The target was SKA complex subunit 1.

Target sequence: MPRKGPAQSSAAVLKTSQESESNKELELSKKPSKHKDCIREMLFITTAEFENIPAYMKGRFTYDQINNVIQDINKAVVCKYKILKQSLKSMNNATRKLYQRFKDEECKETKGQYFIVDADIKEFTQMKVEKKFHVMLNMLRHCQRLREVRGGIIRYMLQ

Starting minibinder sequence: QKYKKLSKKELIKLIEEFDKEMAKAQTAKEQYAVAKRIGKKYGVPPSYKAMNKYYDEYLKLKQ

Computed backbone of the complex, before any changes:
């Protein structure tokens, strides 16, 4: 993979809706947009990968639940990184506040990589950021979909 | 939202094919295409959500 730029959720175009609409072909985004078309989405885990997660780590979580988290992570990544690619002059005040937060959260470890924080999940998805969510992130880390960079905040780096 | 009930043999076959094809996919978009193709082949909803639900049912059979 020659570029590890920011990862992308499916539907990187219009509002990055990734639900069943994300079943839509990438045809909606086939226009040659440089970074949107290059944004990588986190792969959903396979059934074999899920079966290899230790039972104590999985608890009662289902294959559907873990892959729903991936879908929401991809949505948040695409929404965040679309904002980061906008011109500041074209942003309204709310979007500018988000942009500033995203920039403030960057650090030397995030250079050239896609990452999200809990606030991004809260902002762009309906997923509840609570213990269940973080347990599922731990499973995704086990599957090498994420790593954590800890500091003043926890940053989840897409692998 | 109502998923066709599959026999144990059909379910095992569906999941084995699904997992095999998922392992080949290199993008999430290819993974969605796998779900669509497998769903059509087995006469079930051609969606990733349906595949997830059938896998959860498959796991219950193994317990």
């Amino acid at each position: 993979m020659p570029r590890k730029g920011p990862a992308q959720s499916s539907a990187a175009v219009l509002k990055t809706s990734q639900e069943s609409e994300s079943n839509k072909e990438l045809e909606l985004s086939k226009k040659p947009s440089k970074h949107k078309d290059c944004i990588r989405e986190m792969l959903f885990i396979t059934t074999a990968e899920f079966e290899n997660i230790p039972a104590y780590m999985k608890g009662r979580f289902t294959y559907d639940q873990i892959n729903n988290v991936i879908q929401d992570i991809n949505k948040a990544v695409v929404c965040k990184y679309k904002i980061l690619k906008q011109s500041l002059k074209s942003m309204n005040n709310a979007t500018r506040k988000l942009y500033q937060r995203f920039k403030d959260e960057e650090c030397k470890e995030t250079k050239g990589q896609y990452f999200i924080v809990d606030a991004d999940i809260k902002e762009f998805t309906q997923m509840k950021v609570e213990k269940k969510f973080h347990v599922m992130l731990n499973m995704l880390r086990h599957c090498q979909r994420l790593r954590e960079v800890r500091g003043g905040i926890i940053r989840y780096m897409l692998q | 939202q109502k998923y066709k009930k599959l026999s144990k043999k059909e379910l095992i076959k569906l999941i084995e094919e699904f997992d095999k094809e998922m392992a080949k996919a290199q993008t999430a978009k290819e993974q969605y295409a796998v779900a669509k193709r497998i769903g059509k082949k087995y006469g079930v909803p051609p969606s990733y959500k349906a595949m997830n639900k059938y896998y959860d049912e498959y796991l219950k059979l193994k317990q």

All structures and outcomes here were computed, not measured, with each effect judged by comparing predicted interfaces.

Trial 1, N52->L in the binder's third helix, was predicted to be harmful. The asparagine had rested against target Y63 and D64, whereas the leucine variant could not be placed reliably on the target. Leucine is similar in size but has no side-chain hydrogen bonding groups, so it may have been a poor neighbour for the charged D64.

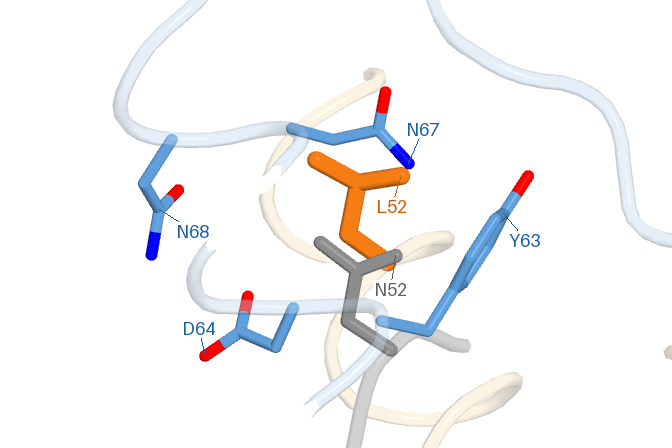
N52->L is shown with the old side chain in gray, the new one in orange, and target Y63, D64, N67 and N68 in blue. Each close-up shows one of several predicted models, with close polar atoms joined by dashes; the text follows the consensus of the predictions, so the two can differ.

Trial 2 made Q31->M in helix 2 and was expected to reduce affinity sharply. In the starting design, Q31 lay against target L43 and F44 and hydrogen bonded to the F44 backbone. With methionine, no dependable binding arrangement emerged. Methionine offers similar reach without the amide, which suggested that the bond to this target loop mattered.

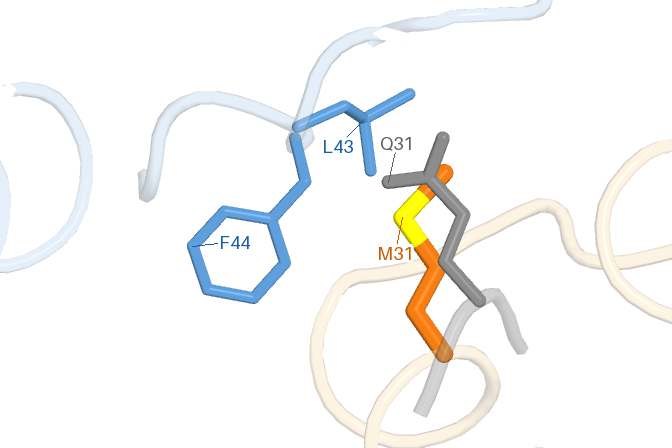
Q31->M is shown beside target L43 and F44.

In trial 3, Q31->R was predicted to destabilize the complex severely. The binder's placement was again uncertain, leaving no new contacts to interpret. Arginine can donate hydrogen bonds, but it is longer than glutamine, charged, and unable to accept one with its side chain. It probably could not reproduce the fit against the backbone of target F44.

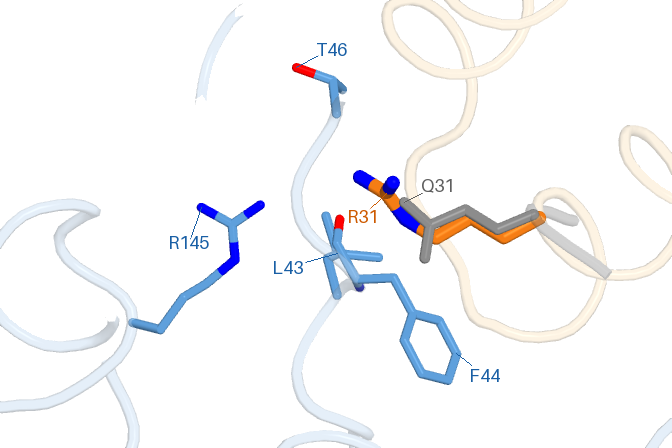
Q31->R is laid onto the earlier design's pose, with target L43, F44, T46 and R145.

Trial 4 tried Q31->L, and the mutation was predicted to be very harmful. Leucine might seem a natural partner for target L43 and F44, but this variant had no convincing docked position either. Together, the three substitutions implied that neither hydrophobic contact nor polarity alone could stand in for glutamine's shape and hydrogen bond. The starting sequence remained the best design so far.

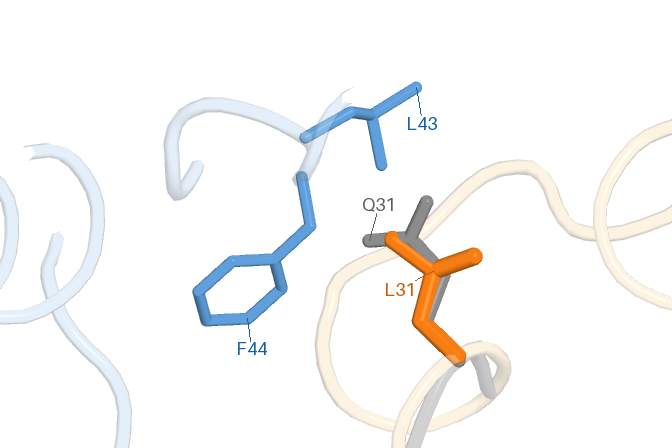
Q31->L is superimposed on the earlier design's pose next to target L43 and F44.

Trial 5, A28->V in helix 2, was expected to enhance affinity greatly. Alanine had touched only target E41, while valine kept that contact and also reached L43. Its branched hydrocarbon side chain probably filled space beside the target leucine that a methyl group left open. Elsewhere, binder N52 gained a hydrogen bond to target N67, and binder D56 no longer sat close to the like charge of target D64. Some of the benefit may therefore have come from a better seating of helix 3. V28 was carried forward.

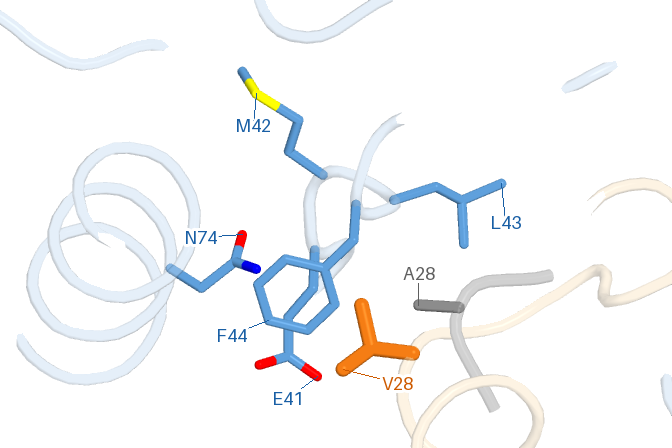
A28->V is shown with target E41, M42, L43, F44 and N74.

Trial 6 introduced I15->M in helix 1 and was predicted to be harmless, with no real gain over the best design so far. Both side chains only grazed target T47, as one might expect of a conservative swap at the edge of an interface. A hydrogen bond appeared between binder Y48 and target N67 without making an evident difference, and I15 stayed.

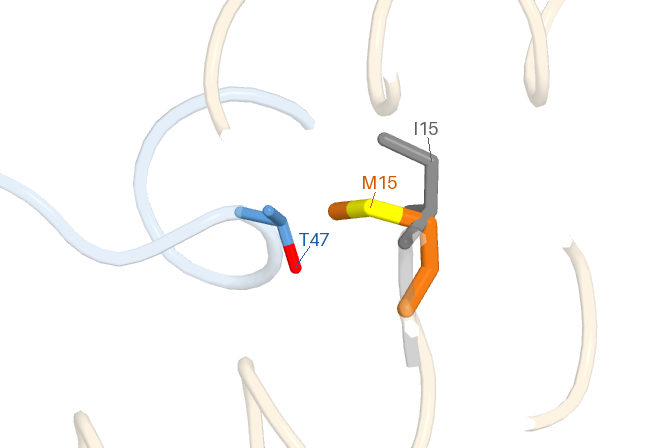
I15->M is shown near target T47.

In trial 7, T27->W, in the loop between the binder's first two helices, was predicted to destabilize the complex strongly. Threonine had hardly reached target L43. Tryptophan made fuller contact with it, but the binder as a whole sat differently on the target. Accommodating the large ring may have cost more across the interface than the local contact was worth.

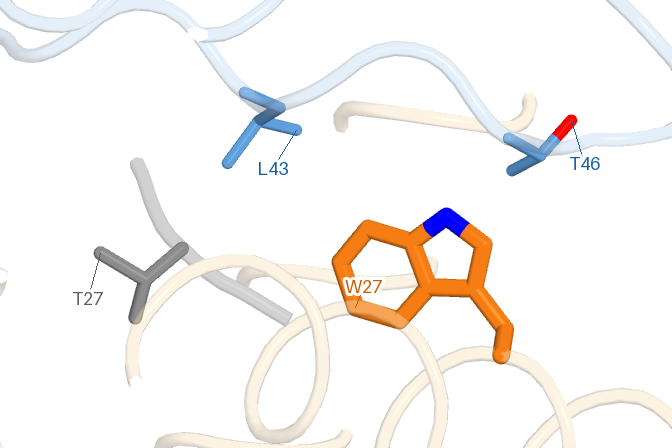
T27->W is shown with target L43 and T46, with the old binder laid onto the new pose.

Trial 8 paired two helix 2 mutations, V28->R/Y32->I, and a large reduction in affinity was expected. R28 kept the contacts with target E41 and L43 and added a salt bridge to E41. I32, however, had no lasting contact with the target, where the tyrosine had leaned on target F44. Binder D19 also lost its hydrogen bond to the backbone of target T47. New contacts from binder F18, Y48 and K53 to target T47, Y63 and D64, respectively, did not compensate. Losing the aromatic partner of F44 was a plausible cause, although neither mutation was tested alone.

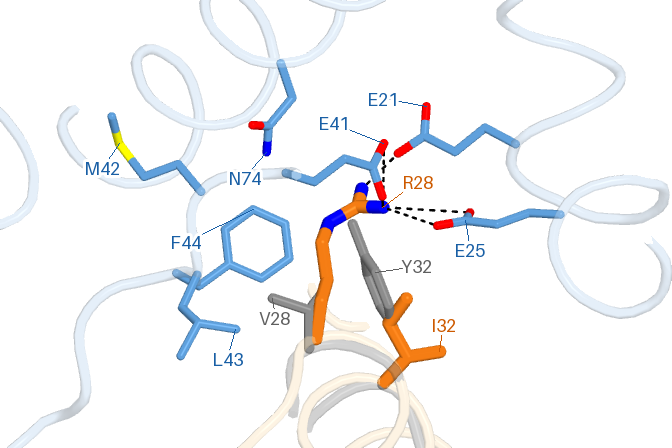
V28->R/Y32->I is shown with target residues including E41, L43 and F44, with the old binder laid onto the new pose.

Trial 9, A25->W in the binder's loop, was predicted to be harmful. Alanine and tryptophan both made only glancing contact with target L43, so the much larger side chain added no firm interaction. The contacts did not explain the decline.

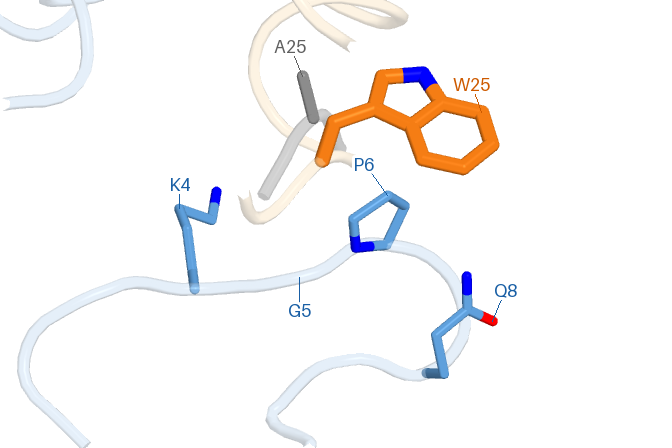
A25->W is shown with target K4, G5, P6 and Q8.

Trial 10 placed F18->D in helix 1 and was expected to reduce affinity substantially. In the best design so far, F18 only brushed target Y63, and aspartate found no consistent partner at all. The binder shifted, bringing its M22 against target T46. Meanwhile, binder K49 lost its hydrogen bond to target N68, and binder N52 lost both its contact with target Y63 and its hydrogen bond to N67. Since these losses were on another helix, the phenylalanine may have helped hold the binder's helices in position, a job poorly suited to a small, charged residue.

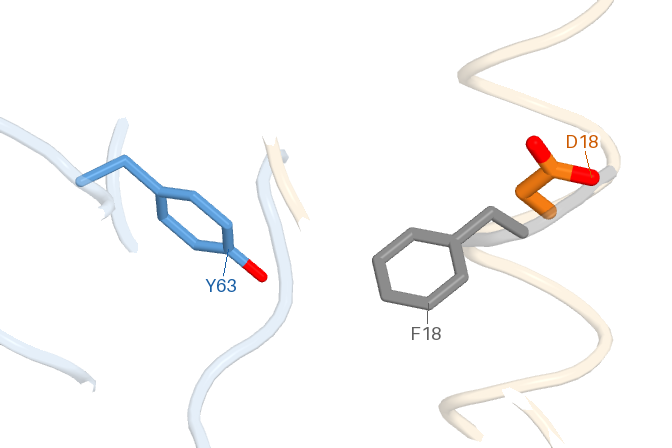
F18->D is shown beside target Y63.

Trial 11 combined D19->Y/V28->K, in helices 1 and 2, and was predicted to be highly destabilizing to the complex. D19 had hydrogen bonded to target T47 and to the backbone of T47 and A48, while V28 had touched target E41 and L43. The variant gave no trustworthy bound structure. Aspartate is well suited to the exposed backbone NH groups at the start of a helix, where T47 and A48 sat, and tyrosine would struggle to copy that geometry. Lysine also brought a charge next to target L43, so either mutation could have been responsible.

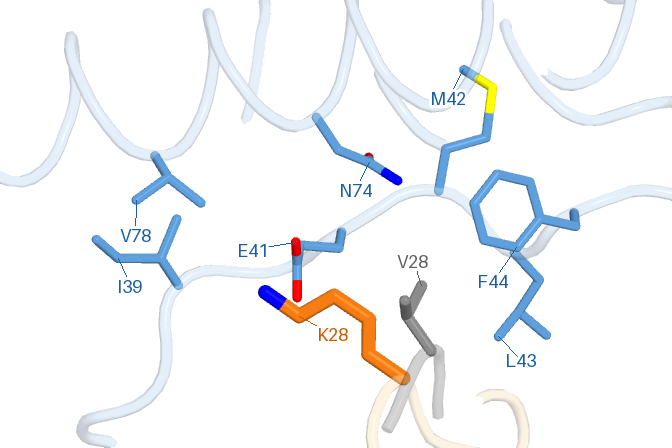
V28->K is laid onto the earlier design's pose among target residues including E41, L43 and F44.

With trial 12, the loop mutation Q26->Y, affinity was expected to fall. Either residue just skimmed target L43, and the aromatic ring gained nothing there. Farther away, binder N52 lost a hydrogen bond to target D64. That loss may have contributed, but the local contacts gave no clear reason for it.

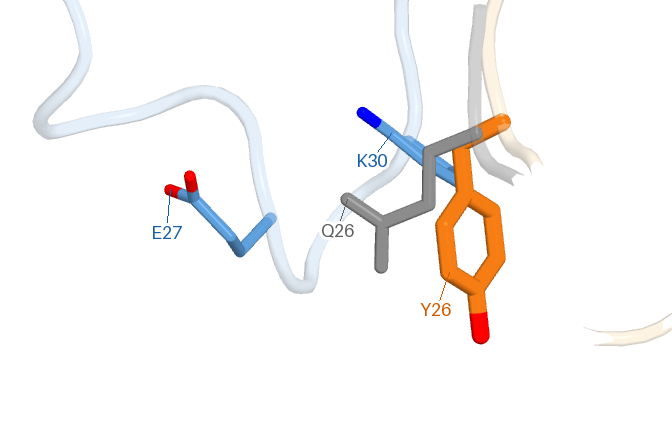
Q26->Y is shown with target E27 and K30, with the old binder laid onto the new pose.

Trial 13, M22->L in helix 1, was predicted to stabilize the complex. Methionine had made only faint contact with target F44, I45 and T46, whereas leucine settled against T46. Being branched and less flexible, it may have offered a better-defined surface to this loop. Binder F18 gained contact with target T47, and target Y63 gained a hydrogen bond from binder Y48 and a contact with binder D56. In exchange, the hydrogen bonds from binder D19 to the target T47 backbone and from binder N52 to target D64 disappeared. L22 joined V28 in the best design so far.

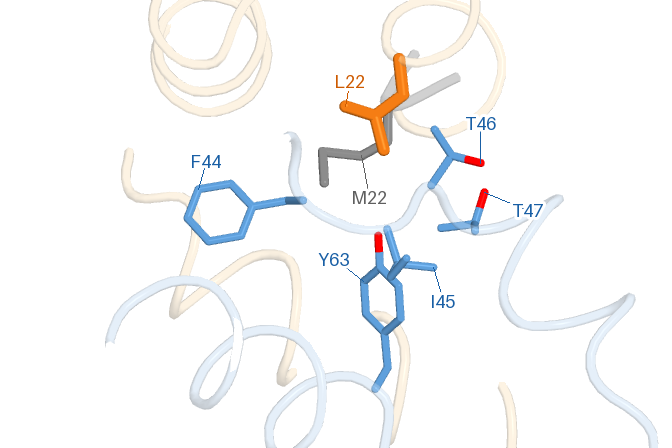
M22->L is shown with target F44, I45, T46, T47 and Y63.

Trial 14 made D19->L/V28->M/Q31->D across helices 1 and 2, a combination predicted to be very harmful. Beforehand, D19 had hydrogen bonded to target T47, V28 had touched target L43, and Q31 had bonded to the target F44 backbone. Afterwards, the binder's position could not be established. A leucine side chain cannot make D19's hydrogen bond, and aspartate is shorter than glutamine and lacks its donor group. Two polar anchors may thus have gone at once, although the effect could not be assigned to any one mutation.

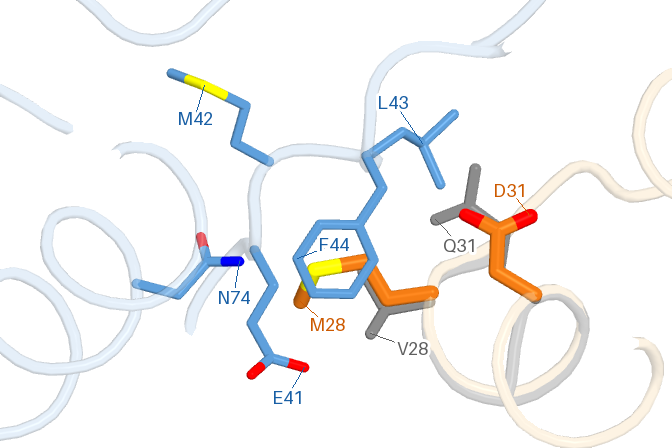
V28->M/Q31->D is laid onto the earlier design's pose, with target E41, M42, L43, F44 and N74.

Trial 15 changed helix 3 with K53->N/Y55->A and was expected to enhance affinity. Both positions actually gave up contacts. K53 had lain against target D64, while N53 had no regular partner. Y55 had touched target T47, F50 and Y63 and hydrogen bonded to E51, while A55 touched only Y63. The binder shifted, however, and its D19 gained contact with target T46 and hydrogen bonds to the backbone of T47 and A48. Binder F18, Y48 and N52 lost interactions with target T47, Y63 and N67, respectively. One reading was that less bulk near T47 let D19 seat better against the start of that target helix. The mutations were not separated, and both were carried forward.

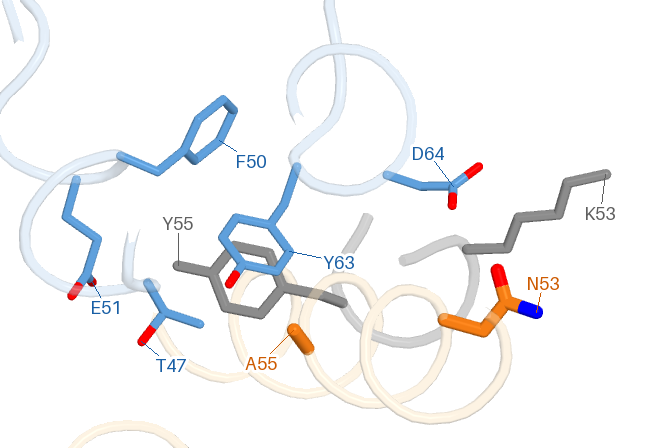
K53->N/Y55->A is shown with target T47, F50, E51, Y63 and D64.

Trial 16 combined a loop mutation with two in helix 3, Q26->K/Y48->M/K62->M, and was predicted to be helpful. K26, like the glutamine, scarcely met target L43. M48 kept the tyrosine's contact with target F44 but not the one with N67, and M62 gave up the lysine's salt bridge to target E51 without finding another partner. Flexible, hydrophobic methionine may have suited the F44 ring, but the contacts did not account for the gain, and no single mutation could be credited. All three were kept.

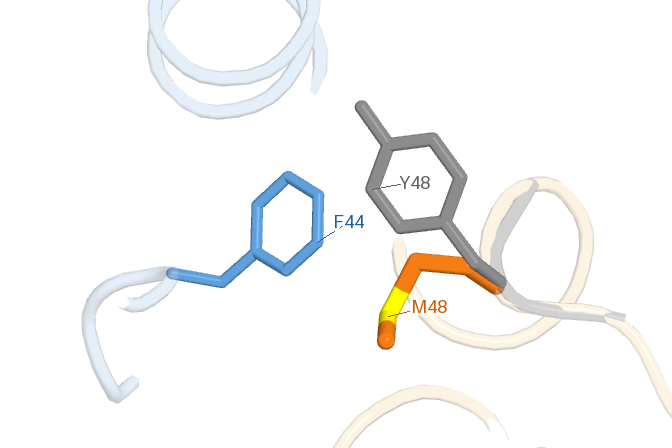
Y48->M is shown beside target F44, with the old binder laid onto the new pose.

The best design overall came from trial 16 and carried M22->L/Q26->K/A28->V/Y48->M/K53->N/Y55->A/K62->M. Its interface was predicted with confidence, and its affinity was expected to be far higher than that of the starting design.

Final sequence: QKYKKLSKKELIKLIEEFDKELAKAKTVKEQYAVAKRIGKKYGVPPSMKAMNNYADEYLKLMQ

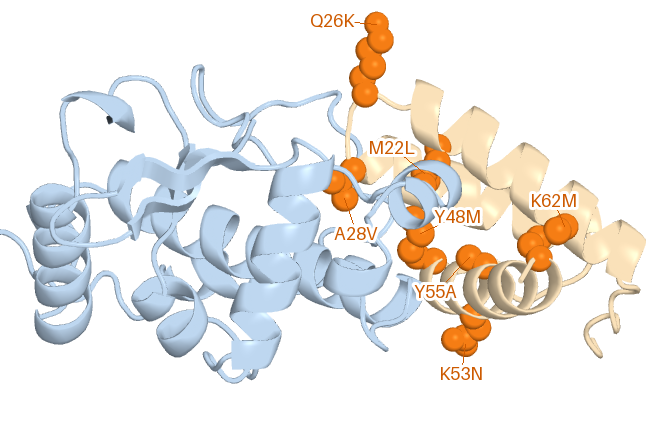
The whole final complex is shown with the target in pale blue, the binder in pale orange, and the side chains that differ from the start as orange spheres.

For this target, the predictions favored a binder that engaged three neighbouring patches. Along the target's E41 to F44 loop, they favored a compact hydrophobic valine at binder position 28 and glutamine at 31 for its backbone hydrogen bond. Binder Y32 and M48 both met target F44, although the evidence for those side chains came only from combined mutations. Around target T46 to A48, the preferred arrangement was leucine at binder position 22 and a hydrogen bonding aspartate at 19, with phenylalanine retained at 18, possibly for structural support. At target T62 to N67, helix 3 supplied mostly polar partners: N52 and D56 for hydrogen bonds, and K49 for a salt bridge to target D64. A small A55 and a hydrophobic L59 on the binder covered target Y63. K49, D56 and L59 were never varied, so their roles rested on the modelled structure alone.

The predictions disfavored replacing binder Q31, putting leucine at 52 or aspartate at 18, and adding large aromatic residues at loop positions 25 to 27. Nor did they consistently reward extra bulk or salt bridges. They favored modest hydrophobic side chains that fitted the surface while leaving the binder's hydrogen bonds to the target backbone within reach.